# Side-chain choices in a minibinder for the dbp4 helicase

The starting design is a 68-residue minibinder that lays its third helix against a largely helical surface of the target, the helicase ATP-binding domain of the ATP-dependent RNA helicase dbp4 from Aspergillus niger. All structures and outcomes here are computed, and none has been checked by experiment.

Target sequence: ISHALKGRDILGAAKTGSGKTLAFLIPILENLYRKQWSEHDGLGALVLSPTRELAIQIFEVLRKVGRYHTFSAGLVIGGKSLREEQERLGRMNILVCTPGRMLQHLDQTSFFETHNLQMLVLDEADRILDMGFQKTVDAIIGHLPKERQTLLFSATQTKKVSDLARLSLQDPEYV

Starting binder sequence: MDKTAIELLRERGFSAERYAEHDEEIRRFIAAIAIVHERVKEGEPPLTPAEFRALIDEFEAEVRRALQ

The predicted pose of the binder on its target:
């Protein structure tokens, strides 16, 4: 039996909405808890979201339960100066982000390291691709460790989503 | 689990009443975190999604009963 909690990559056909958020946040927290992840371990999970509004929504869920988890969470969506975001990045265990600003940090923020990343989540992947972020997402994935767990959620199974799944997932469980 | 939902909340500084004030999504997330923490602490293996949903549902029901 294969599940995200057992470390397998996931291709999920979940619809948009708040119920989906738990489907990936819980596996992130369990993965990092079981590894006794600390601030010294750096970035453990990265969540890509198509819009600033959705990224903020996801981040607020993490913030609201912050007393219940032990991880530092950050939001990377642009709109603020790059330097202000850079000051916080080196201490974050979980980042919720939009693709454009995240790639900018991967390219330009030299101390921002992703070598320990355990999980990548692509939330609303069909929407990310429809918004024209295909090359940006490909570049982000190129910066990340090949040995990672990836959760891909998409409401529709377009050709672009299928191509991304083929390139980003390894032996996935379809949910 | 050996501990009740109320005991797990209390360990984290929350009352059943405070938990119940949150909307459903946040309540279920708090329950999930409490369940994960306790199972990891006790060395229990990861749960399947169905098992997790069942435990979260029971956690919510237990708190609801305690407040009635």

Along helix 3, binder Ile26, Phe29 and Ile33 cover a hydrophobic patch that includes target Leu22, Ile26, Leu29, Val61 and Val65. Binder Phe14 rests on target Tyr68, while binder Phe52 reaches from helix 4 to target Leu5 and Ile26. This design is the initial running best. Below, residues belong to the binder unless marked as the target's.

## p.Phe29Ile and p.Ile33Tyr

Problem: What would you expect if p.Phe29Ile and p.Ile33Tyr were applied to the binder?

Solution: Expect much weaker binding. Both original helix 3 residues lie against target Leu29 and Val65. The candidate cannot be placed reliably, so its contacts are unknown, but the reshaped pair may fit this patch poorly. Neither change is kept.

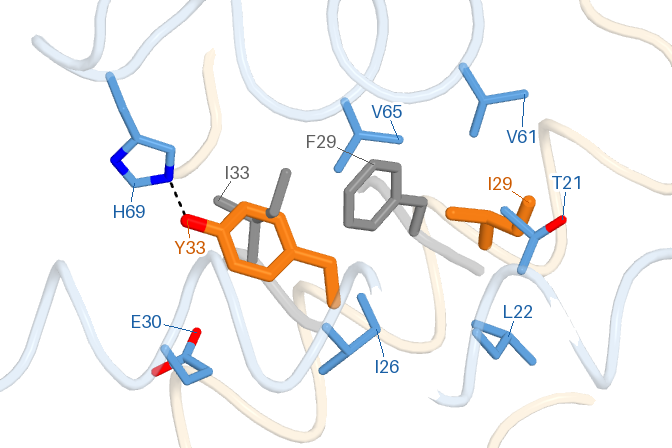
Changes p.Phe29Ile and p.Ile33Tyr near target Leu22, Ile26 and Val65, with old side chains gray, new ones orange and target residues blue. Throughout, dashed lines are the polar contacts of just the one model drawn; the text goes by what most predictions agree on, which may be fewer bonds.

## p.Phe14Ile and p.Ile30Arg

Problem: Would the binder bind better or worse after p.Phe14Ile and p.Ile30Arg?

Solution: Far worse, by prediction, so the start stays. Loop residue Phe14 and helix 3 residue Ile30 both lean on target Tyr68 beforehand, and no dependable arrangement emerges afterward. Losing a ring while adding a charge plausibly spoils that nonpolar packing.

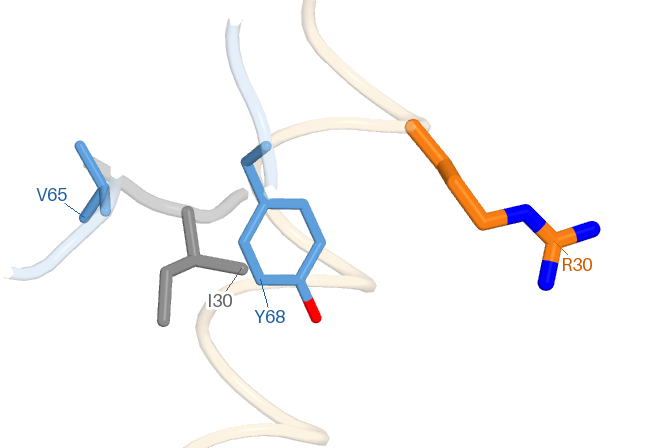
Change p.Ile30Arg, overlaid on the earlier design's pose, beside target Val65 and Tyr68.

## p.Arg12Ser and p.His37Met

Problem: Are p.Arg12Ser and p.His37Met neutral as far as binding goes?

Solution: No, the pair is predicted to be detrimental and is dropped. Arg12 in helix 1 originally meets target Tyr68, and His37 in helix 3 meets target Tyr33. The replacements may cover those rings less well, though the candidate's position is too uncertain to tell.

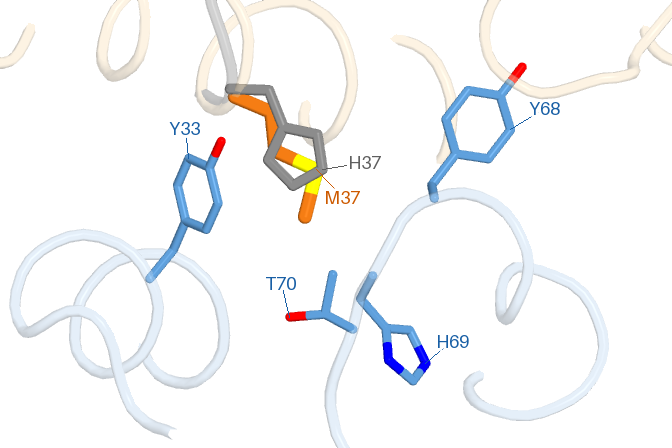
Change p.His37Met with target Tyr33, Tyr68 and His69.

## p.Val36Phe and p.Pro45Tyr

Problem: I'm curious: do p.Val36Phe and p.Pro45Tyr leave the target bound more firmly than the running best does?

Solution: No, far less firmly in the prediction, and both are discarded. Val36 in helix 3 sits against target Glu30 and Tyr33, while loop residue Pro45 grazes target Arg34. No convincing complex forms with the two aromatics, which might crowd the interface or reshape the loop.

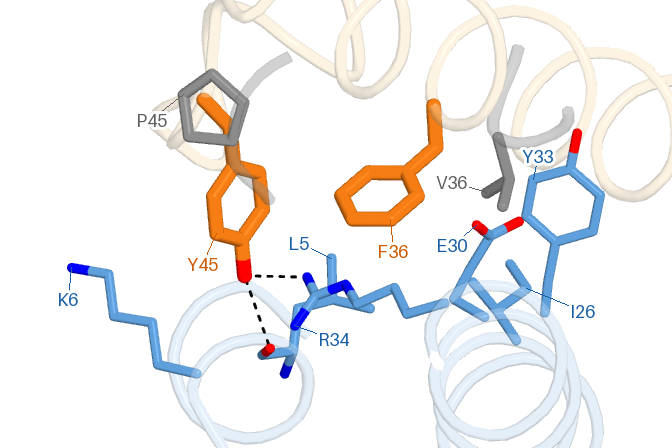
Changes p.Val36Phe and p.Pro45Tyr near target Glu30, Tyr33 and Arg34.

## p.Arg28Met and p.Ile33Val

Problem: What would you expect from p.Arg28Met with p.Ile33Val?

Solution: Expect roughly unchanged binding, which leaves the start in place. Either side chain at position 28 only brushes target Leu22. The shorter Val33 keeps target Tyr68 but exchanges target Leu29 and Val65 for His69. Ile30 picks up target Val65, perhaps compensating, while Phe52 loses target Leu5.

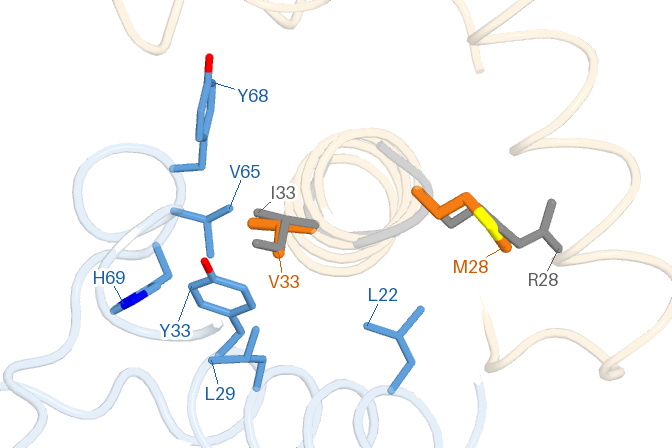
Changes p.Ile33Val and p.Arg28Met with target Leu22, Leu29, Val65 and Tyr68.

## p.Arg12Tyr and p.Glu25Trp

Problem: Would binding be better or worse after p.Arg12Tyr and p.Glu25Trp?

Solution: Much worse, as modelled, and neither is retained. Arg12 starts against target Tyr68, and Glu25 in helix 3 against target Ser18. The new contacts cannot be trusted, but tryptophan may be too bulky beside that small polar residue.

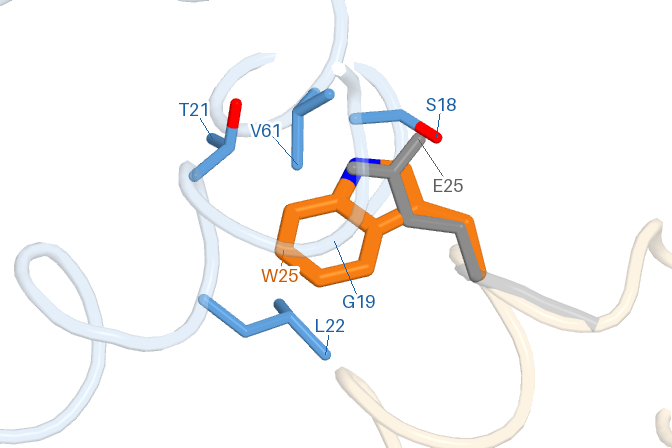
Change p.Glu25Trp, superimposed on the earlier design's pose, near target Ser18, Thr21 and Val61.

## p.Phe29Ala and p.Arg53Phe

Problem: Is the combination of p.Phe29Ala and p.Arg53Phe neutral for binding?

Solution: No, it is predicted to be beneficial and becomes the running best. Ala29 only skims the patch that Phe29 covered. However, where Arg53 in helix 4 had no lasting contact, Phe53 settles on target Leu22 and Ile26, both former partners of Phe29. Glu25 also gains target Val61, Ile33 gains target His69, and Val36 gains target Leu29. Helix 4 seems to take over some hydrophobic packing while helix 3 settles differently, although neither change is tested alone.

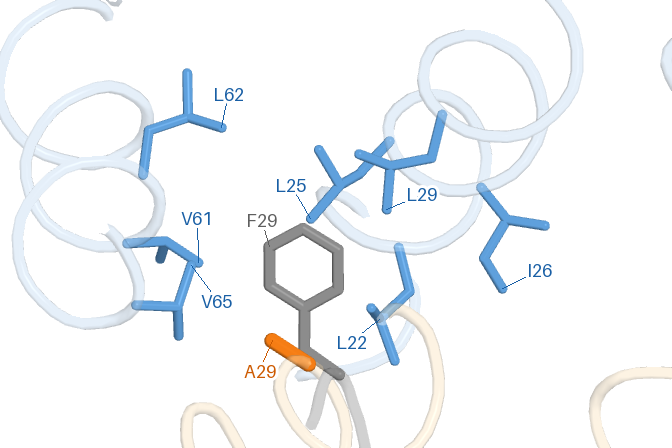
Change p.Phe29Ala among target Leu22, Leu25, Val61 and Val65.

## p.Ala32Lys and p.Pro49Gly

Problem: Do you think p.Ala32Lys with p.Pro49Gly holds the target more firmly than the running best does?

Solution: No, predicted binding is far weaker, so both are set aside. Ala32 in helix 3 faces target Ile26, and Pro49 in helix 4 touches target Ser2. The candidate has no reliable placement. Lysine may force charge into a tight nonpolar spot, and glycine may loosen the helix.

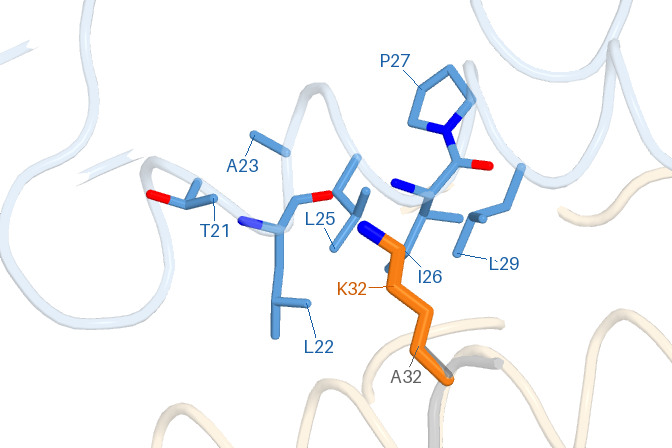
Change p.Ala32Lys, laid over the earlier design's pose, near target Leu22, Ile26 and Leu29.

## p.Pro46Ile and p.Pro49Leu

Problem: What would you expect if the binder carried p.Pro46Ile and p.Pro49Leu?

Solution: Expect stronger binding, probably, and both join the running best. In the loop, Ile46 keeps proline's contacts with target Leu5 and Arg34 and adds target Lys6. Leu49 retains target Ser2, now with a hydrogen bond between backbones, and reaches target Ala23 and Ile26. Val36 loses target Glu30. Leucine offers nonpolar reach and a backbone NH that proline lacks, which could help, but the credit belongs to the pair.

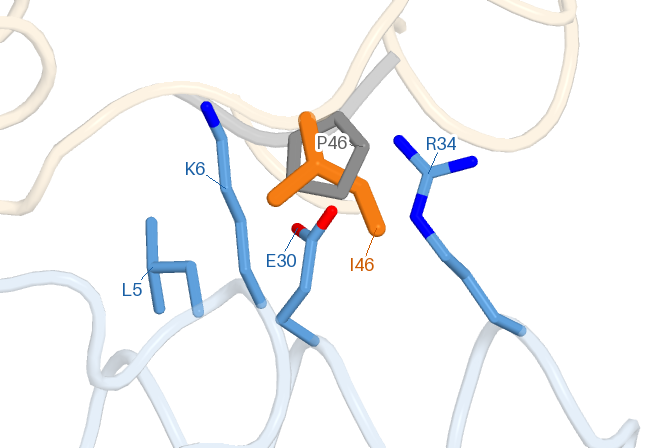
Change p.Pro46Ile beside target Leu5, Lys6 and Arg34.

## p.Arg10Glu and p.Ile26Thr

Problem: Would the binder fare better or worse with p.Arg10Glu and p.Ile26Thr?

Solution: Worse, the prediction suggests, so the running best stands. Position 10 in helix 1 makes no consistent contact either way. Thr26 keeps target Lys64 but gives up isoleucine's contacts with target Val61 and Val65. A new salt bridge from Asp23 to target Lys64 apparently cannot repay the lost hydrophobic packing.

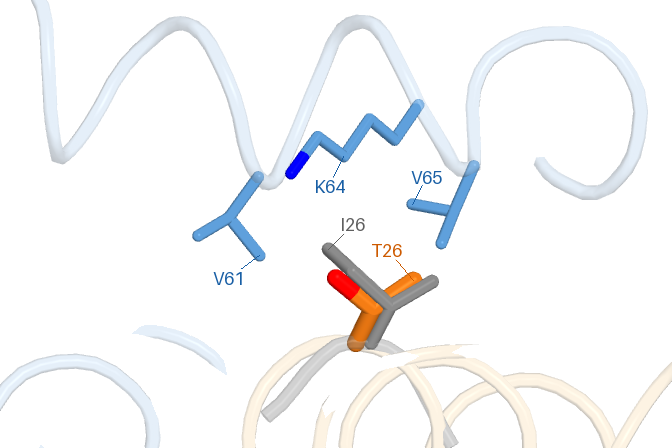
Change p.Ile26Thr with target Val61, Lys64 and Val65.

## p.Glu24Thr and p.Glu25Gln

Problem: Are p.Glu24Thr and p.Glu25Gln neutral for binding?

Solution: No, they are computed to be detrimental and are left out. In helix 3, Thr24 loses a faint touch on target Ser18, while Gln25 preserves contact with target Ser18 and Val61. Phe53 loses target Ile26, yet Ile33, Val36 and Leu49 gain packing. These contacts do not clearly explain the decline.

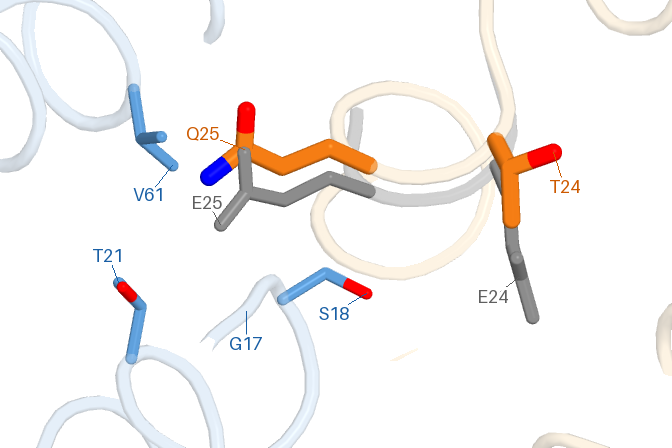
Changes p.Glu25Gln and p.Glu24Thr near target Ser18, Thr21 and Val61.

## p.Phe14Trp and p.Ala29Tyr

Problem: I'd welcome your view: is the target held more firmly after p.Phe14Trp and p.Ala29Tyr?

Solution: No, less firmly as modelled, and neither carries forward. Trp14 meets target Tyr68, as phenylalanine did. Tyr29 presses on target Thr21, Leu22, Leu25 and Val61, where alanine made little contact. More contact need not mean a better fit: the ring may compete with Phe53 around target Leu22, though Trp14 could also be responsible.

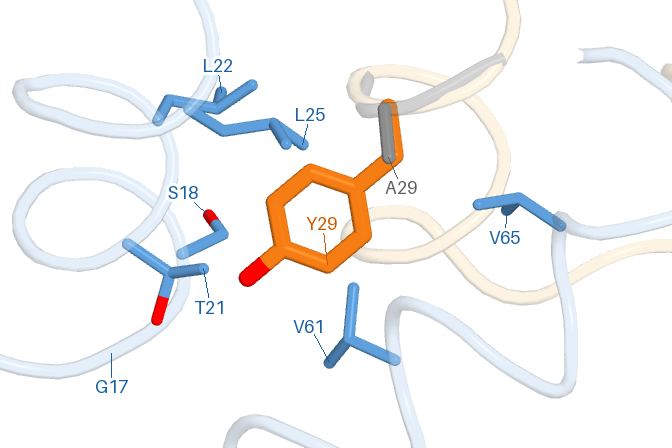
Change p.Ala29Tyr among target Thr21, Leu22, Leu25 and Val61.

## p.Ile26Leu and p.Ile46Tyr

Problem: What would you expect after p.Ile26Leu and p.Ile46Tyr?

Solution: Expect far weaker binding, so both isoleucines stay. Binder Ile26 fits against target Val61, Lys64 and Val65, and binder Ile46 against target Leu5, Lys6 and Arg34. Altered branching or a bulky loop ring could disturb these fits, but without a credible complex the cause remains open.

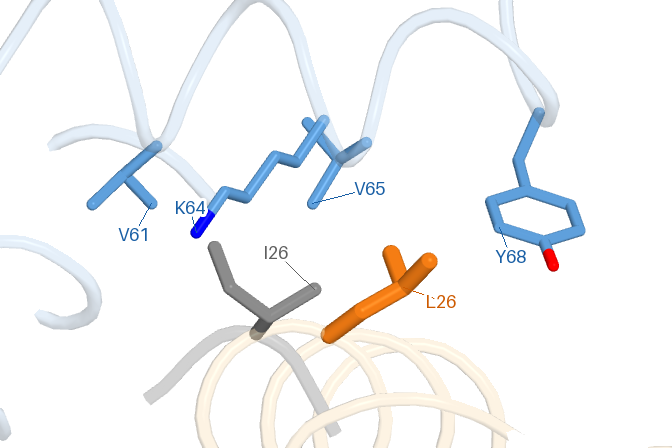
Change p.Ile26Leu beside target Val61, Lys64 and Val65.

## p.Leu47Ser and p.Phe52Leu

Problem: Would the binder bind better or worse after p.Leu47Ser and p.Phe52Leu?

Solution: Far worse, according to the prediction, and the pair is dropped. Loop residue Leu47 lightly touches target Leu5, while Phe52 spans target Leu5 and Ile26. The candidate's placement is uncertain, but smaller side chains plausibly leave this nonpolar corner underfilled.

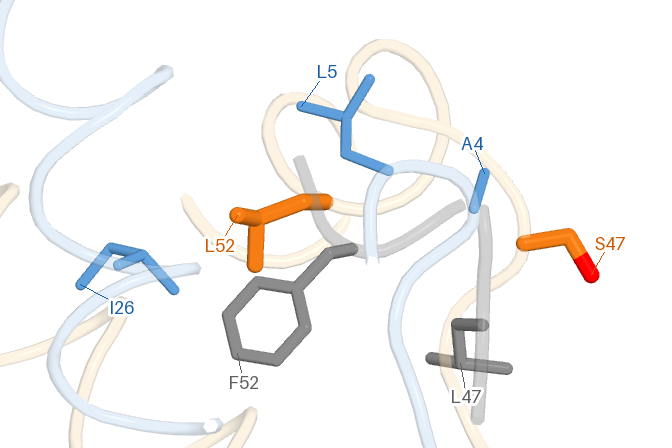
Changes p.Phe52Leu and p.Leu47Ser with target Ala4, Leu5 and Ile26.

## p.Ile46Pro and p.Phe52Tyr

Problem: Is p.Ile46Pro with p.Phe52Tyr neutral as far as binding goes?

Solution: No, the pair is predicted to be beneficial and is kept. The restored Pro46 holds target Leu5 and Arg34 but releases target Lys6. Tyr52 preserves the ring's packing on target Leu5 and Ile26 and adds a hydrogen bond to target Glu30. Its hydroxyl plausibly suits this polar edge, although its effect is not isolated.

Elsewhere, Ile33, Val36 and Leu49 gain target Leu29, Glu30 and Pro27, respectively. Val36 loses target Tyr33, Phe53 loses target Ile26, and Arg12 loses a hydrogen bond to the backbone of target Tyr68.

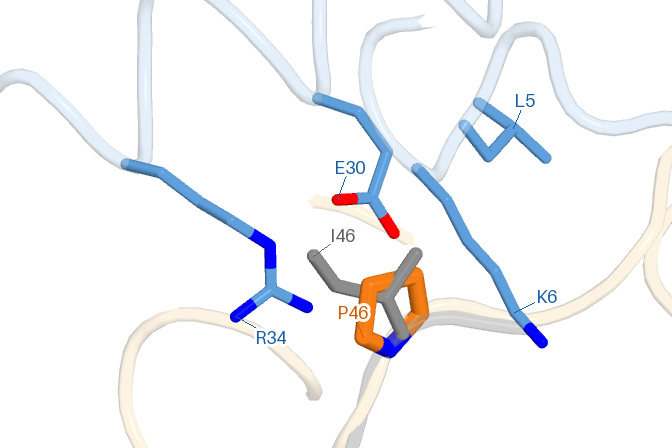
Change p.Ile46Pro near target Leu5, Lys6 and Arg34.

## The design with p.Phe29Ala, p.Pro49Leu, p.Phe52Tyr and p.Arg53Phe

This last candidate is the best overall, ranking far above the start with a confidently predicted interface.

Final binder sequence: MDKTAIELLRERGFSAERYAEHDEEIRRAIAAIAIVHERVKEGEPPLTLAEYFALIDEFEAEVRRALQ

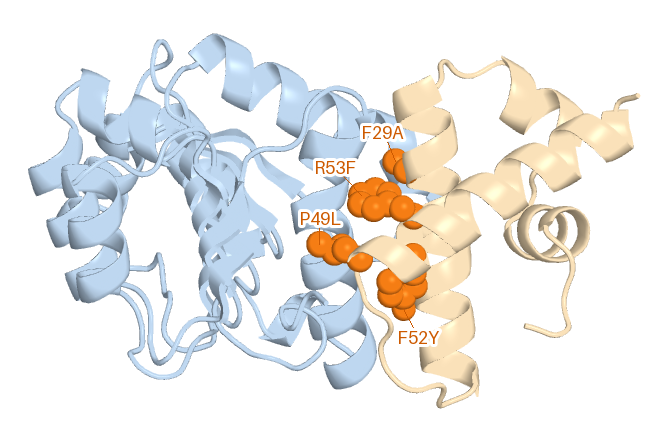
The whole final complex, with the target pale blue, the binder pale orange and side chains that differ from the start as orange spheres.

What does this target want? The predictions favor compact nonpolar residues along helix 3: Ile26, Ile30 and Ile33 over target Val61, Val65 and Tyr68, Ala32 against target Ile26, and Val36 against target Leu29. Around them, Phe14 covers target Tyr68, His37 and Val40 meet target Tyr33, and Pro46 meets target Leu5 and Arg34.

They also favor an engaged helix 4. Phe53 covers target Leu22 in partnership with a small Ala29, Leu49 reaches target Ala23 and Ile26, and Tyr52 combines aromatic packing with a hydrogen bond to target Glu30.

Because the changes come in pairs, the warnings are tentative. The predictions disfavor candidates with long charged side chains at binder positions 30 or 32, bulky rings at 25, 33, 36 or 46, threonine or leucine at 26, or leucine in place of the ring at 52.